The starting design was a nanobody (VHH) modelled against an HPt domain-containing protein from Spirochaetota.

Target sequence: MEELNIFDYDKLLENYYNEEKIINEVLMIFTNTVRSQLEELKVIMASEPIDIGKIRFIAHSIKGSAHNLTCMKLGDIAFDVQKACDEENTELIKQLLTVILPVFKETYEKIQRYLSI

Starting nanobody: QVQLVESGGGLVQPGGSLRLSCAASGSTFSTNVMGWYRQAPGKQRELVAHIFSDGYTIYADSVKGRFTISRDNAKNTVYLQMNSLKPEDTAVYYCNEVDVSLLASAGRNLEEAFSWGQGTQVTVSS

Folding the sequences together gives this model.
């Protein structure tokens, strides 16, 4: 299957008027921001008490930026984390964070193919 | 309204050093991505370095090992230490800030997430 729900560069180009230079700069910023956000989520989940409100805020941010940049699978998982936070379902939050990491790795690798020389 | 003011540019001989500063106001500096770009006459603006809110840094290959970006969140200031300067480093250097929250809500213009300073001239010449 073409995994366009992971990242769709052609759709992103269409959405932003084929401005490839700014798009590539934004993608580089996005991938490193999300990496940092996921590392922060790991720290929060290891803390006592777990700050669910902060997890929800980070998840909401990842969802919005991922969806804007055609990273639909990553955005959808982040939305599921946000919903699990609304339910205060700590076990589901933990499970979803184990899913989001490999989805991010997959997303990152696809994006890097377009950014690399 | 974000305002970015660069300083520290000037004329320097090859092999010399300069330190650029960029003072930010009107922003949530500590949560945003800061950076330096440069533009030589007749060329497109290019990335020099970014520094993320957690201190992670990215450098263009052409400056890696010679330039160091840093930030002081207490002073809302970002710095670029430029060592071993070469004539090809001659350019106007622009400070920038990326508001990552605007990336989540960006409409049809990604440039709206970026804020720019006025630029400072760096000239590397004998």

Residues are numbered sequentially along each chain, without an antibody numbering scheme. All structures and outcomes here were computed, and none was tested experimentally.

The nanobody sat across a largely helical surface. In CDR3, L103, L110 and F114 covered a hydrophobic patch formed by target Y16, I22, I23, V26 and I29, while the loop's backbone hydrogen-bonded to target Y16 and N68. CDR2 lay along target M28, I29, N32 and S36, and framework residues Y37 and R45 met target E25 and K21, respectively.

## Design 1: G107R

In CDR3, G107 made a backbone hydrogen bond to target Y16. The G107R variant was expected to bind about as well as the starting design, which was kept. R107 only grazed Y16, and the backbone of binder A106 took up the hydrogen bond, perhaps offsetting the loss.

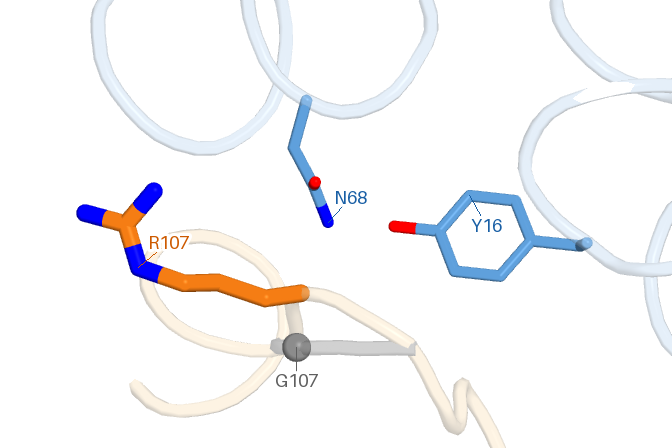
G107R near target Y16 and N68, with the old side chain gray, the new one orange and target residues blue. The close-ups each come from a single predicted structure, whose polar contacts are dashed; the text follows the consensus of the predictions, so the two can differ.

## Design 2: Y56I/L110V

Y56 in CDR2 rested on target N32, and L110 in CDR3 on target Y16, I23 and V26. Predicted affinity for Y56I/L110V was far lower than for the starting design. The nanobody could not be placed reliably. Both replacements were smaller and beta-branched and may have left gaps, though their effects could not be separated.

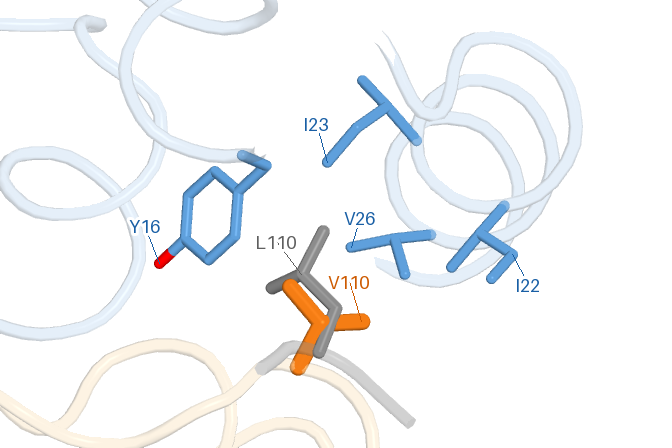
L110V among target Y16, I22, I23 and V26.

## Design 3: Y56R/A106Q

This pair replaced the ring lying against target N32 and a CDR3 alanine whose backbone bonded to target N68. With Y56R/A106Q, the modelled hold on the target loosened greatly relative to the start. No dependable binding geometry emerged. Losing the flat ring or crowding the loop could each have been responsible.

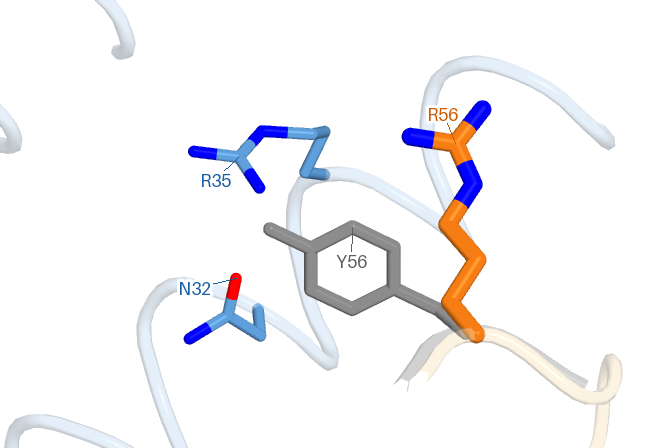
Y56R near target N32 and R35, laid onto the earlier design's pose.

## Design 4: F114W

F114 in CDR3 lay against target I22, V26 and I29. The computed verdict on F114W was a binder greatly impaired relative to the start. W114 kept V26 and I29 but lost I22. Binder L103 left target V26, binder R108 left target Y17, and binder R45 lost its bond to target K21, which binder Q44 now touched. The larger ring probably fitted poorly and shifted the surrounding interface.

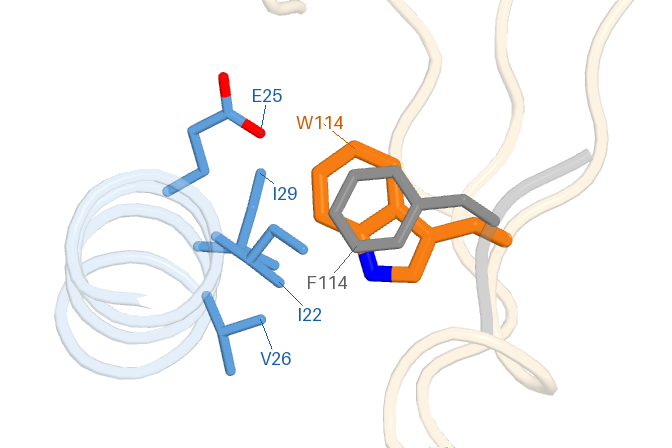
F114W beside target I22, E25, V26 and I29.

## Design 5: V100L/F114Y

In CDR3, V100 touched target T33, while F114 covered the hydrophobic patch. Modelling suggested that V100L/F114Y severely hindered recognition compared with the start. The binding position was uncertain. A tyrosine hydroxyl would be costly to bury among nonpolar side chains, but the bulkier leucine may also have interfered.

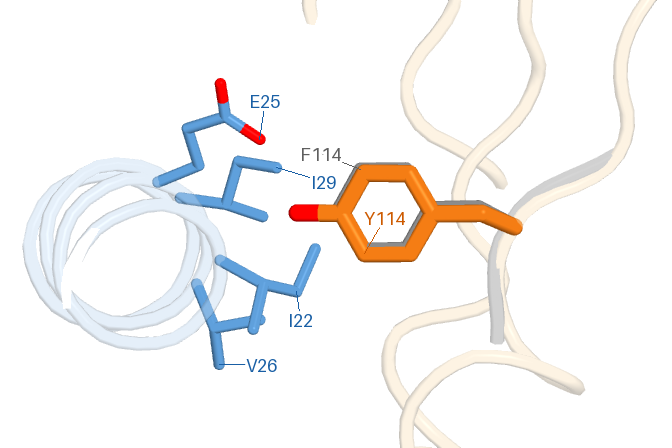
F114Y with target I22, E25, V26 and I29, laid onto the earlier design's pose.

## Design 6: A104N/G107R

A104 in CDR3 sat against target G64 and bonded through its backbone to target N68, while G107 bonded to target Y16. A104N/G107R was predicted to be favorable for binding, and this became the best design so far, with both replacements carried forward.

N104 stayed on G64, the N68 bond passed to the backbone of binder S105, and R107 kept the Y16 bond. Binder R108 lost contact with target Y17. Since G107R alone had been neutral, the gain probably came from N104, by itself or together with R107, perhaps through a reseating of the loop.

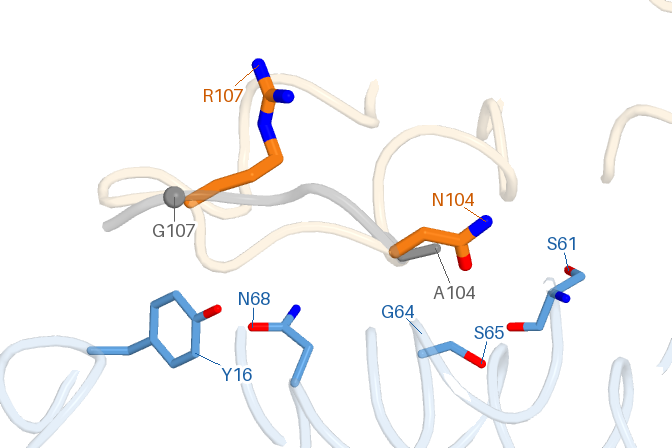
A104N/G107R with target Y16, S61, G64, S65 and N68.

## Design 7: Y56P/L110R

Binder Y56 now touched target N32 and R35, and L110 touched target Y16, I22, I23 and V26. The Y56P/L110R variant was expected to bind far more weakly than the best design so far. It had no well-defined placement. Proline may have distorted CDR2, and arginine likely suited the hydrophobic patch poorly.

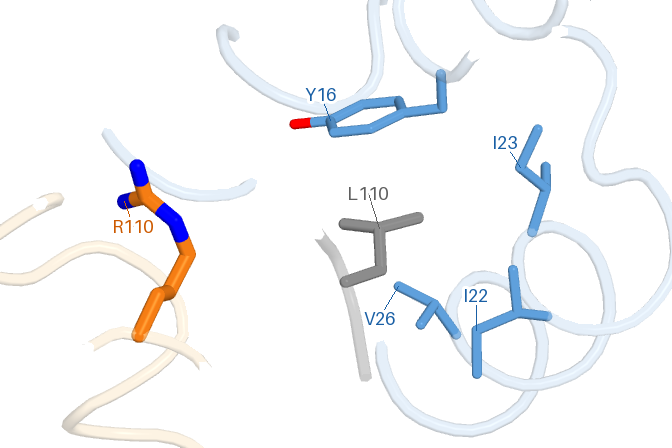
L110R among target Y16, I22, I23 and V26, laid onto the earlier design's pose.

## Design 8: D54E/L103I

D54 in CDR2 hydrogen-bonded to target S36. L103 in CDR3 touched target V26 and made a backbone bond to target N68. Predicted affinity for D54E/L103I was lower than for the best design so far.

Both new residues kept those contacts, and I103 also reached target S65 and L69. CDR3 gained hydrogen bonds to target S65 and Y17, and an N68 bond moved from binder S105 to N104, but binder F114 lost target I22. The longer acid or the altered branching may have strained the fit despite the added contacts.

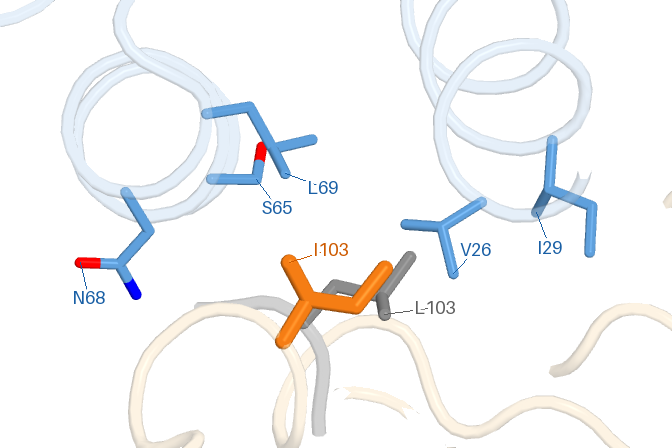
L103I with target V26, I29, S65, N68 and L69.

## Design 9: D54N

Here the aspartate bonded to target S36 became a neutral amide of similar size. With D54N, the modelled hold loosened sharply compared with the best design so far. N54 kept the hydrogen bond, so the contacts did not explain the drop. The negative charge may have mattered, given the nearby target R35.

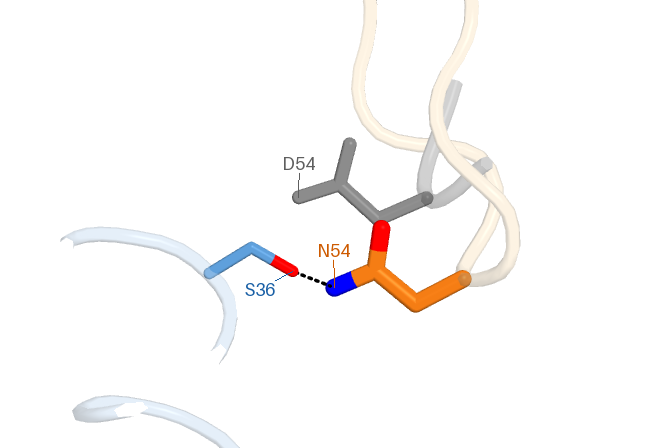
D54N beside target S36.

## Design 10: I58K

I58 in CDR2 leaned on target M28. The computed verdict on I58K was an impaired binder relative to the best design so far. K58 still touched M28, binder N104 gained a bond to the backbone of target S65, and binder R108 regained target Y17. A charged, flexible lysine was plausibly a poorer partner for methionine than isoleucine had been.

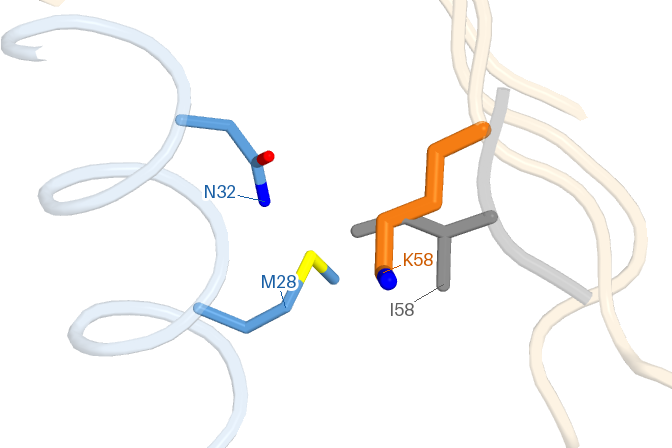
I58K near target M28 and N32.

## Design 11: D54L/N104S

Binder D54 bonded to target S36, and N104 rested on target G64. Modelling suggested that D54L/N104S hindered recognition compared with the best design so far. L54 gave up the S36 bond and touched target E40, S104 stayed on G64, and binder Y56 gained a hydrogen bond to target R35. Removing the aspartate may again have been costly, with the new contacts perhaps softening the loss, but the serine's share was unknown.

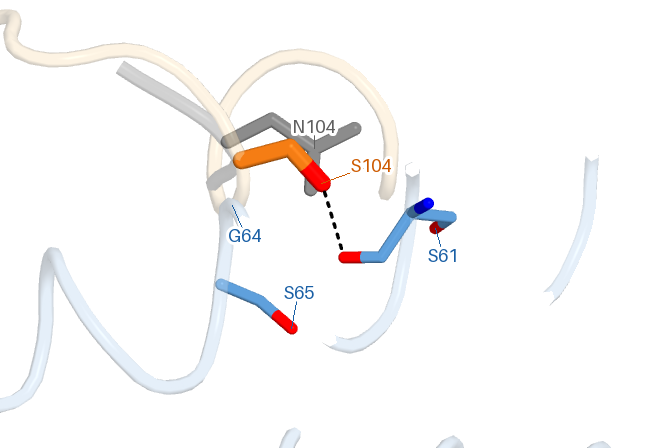
N104S near target S61, G64 and S65.

## Design 12: Y56W/L110Y

These replacements enlarged Y56, against target N32 and R35, and L110, on the hydrophobic patch. Y56W/L110Y was predicted to be strongly unfavorable relative to the best design so far. The complex was too uncertain to assign contacts. Either ring may have been too bulky for a site that suited the original shape.

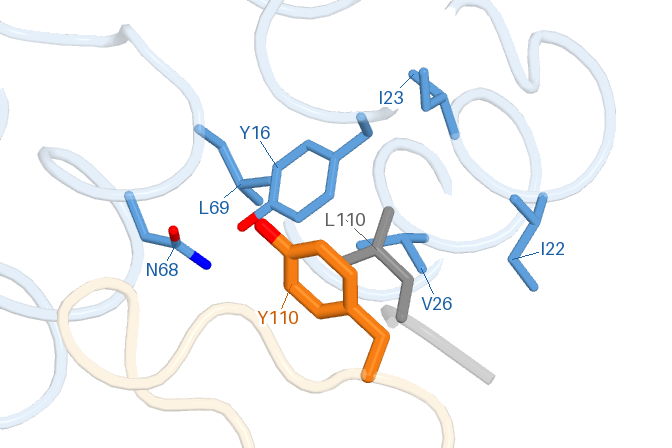
L110Y with target Y16, I22, I23, V26, N68 and L69, laid onto the earlier design's pose.

## Design 13: N104H/L110D

In CDR3, N104 met target G64, and L110 met target Y16, I22, I23 and V26. The N104H/L110D variant was expected to bind much more weakly than the best design so far. No trustworthy arrangement was found. A short, charged aspartate on the hydrophobic patch was a likely cause, although histidine could also have crowded G64.

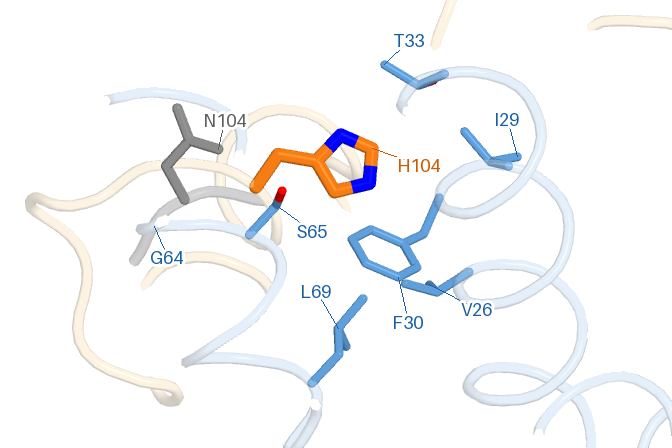
N104H with target V26, I29, F30, T33, G64, S65 and L69.

## Design 14: S53N/A106P

S53 in CDR2 had no lasting target contact, and A106 in CDR3 only brushed target Y16 and N68. Predicted affinity for S53N/A106P was higher than for the best design so far, and both replacements were carried forward. N53 just reached target S36, while P106 kept the same faint contacts. Proline may have steadied the loop in its bound shape, but the contacts offered little explanation and neither replacement was tried alone.

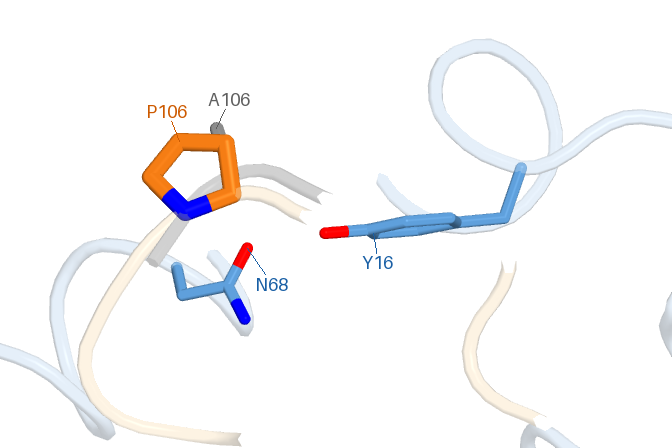
A106P near target Y16 and N68.

## Design 15: S105Y

S105 in CDR3 bonded through its backbone to target N68. With S105Y, the modelled hold tightened relative to the best design so far, and the replacement was kept. Y105 retained that bond, while binder L110 lost its contact with target I22 and a backbone bond to target E19. The ring made no clear new contact, leaving the gain unexplained.

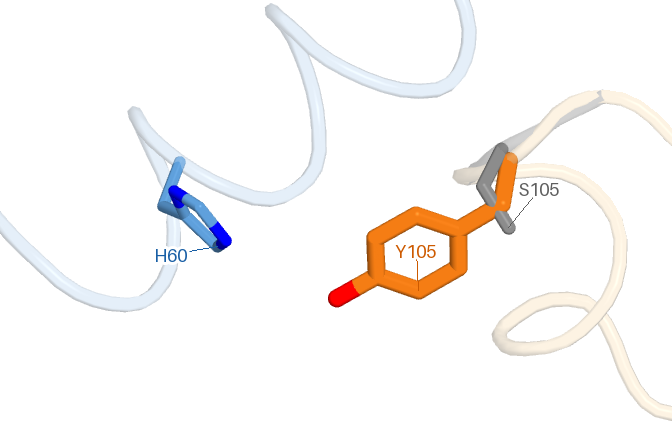
S105Y with target H60.

## The final design and what the target wants

The best design overall was S53N/A104N/S105Y/A106P/G107R. It had a confidently modelled interface and was predicted to bind far better than the start.

Final nanobody: QVQLVESGGGLVQPGGSLRLSCAASGSTFSTNVMGWYRQAPGKQRELVAHIFNDGYTIYADSVKGRFTISRDNAKNTVYLQMNSLKPEDTAVYYCNEVDVSLLNYPRRNLEEAFSWGQGTQVTVSS

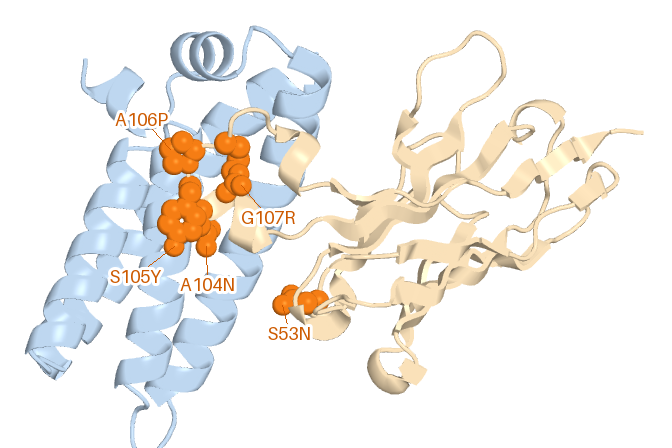
The final complex, with the target pale blue, the binder pale orange and side chains that differ from the start as orange spheres.

The predictions favored keeping the CDR3 hydrophobic core of L103, L110 and F114 against target Y16, I22, I23, V26 and I29, flanked by binder V98 and V100. Tryptophan at 114 was very costly by itself. Every design that replaced L110 also fared far worse, though each carried a second replacement.

In CDR2, they favored aspartate at 54, which in the final design bonded to target S36 and formed a salt bridge with target R35. They also favored nonpolar I58 on target M28 and retaining Y56 on target N32 and R35, although Y56 was never replaced alone. Binder H50, F52, Y37 and R45 contributed contacts but were not varied.

The predicted gains all involved binder positions 104 to 107, where the backbone bonded to target Y16 and N68. The favored combination there was asparagine, tyrosine, proline and arginine, accompanied by N53. Overall, the predictions favored varying this stretch while avoiding added charge or bulk in the hydrophobic core and preserving the negative charge at 54.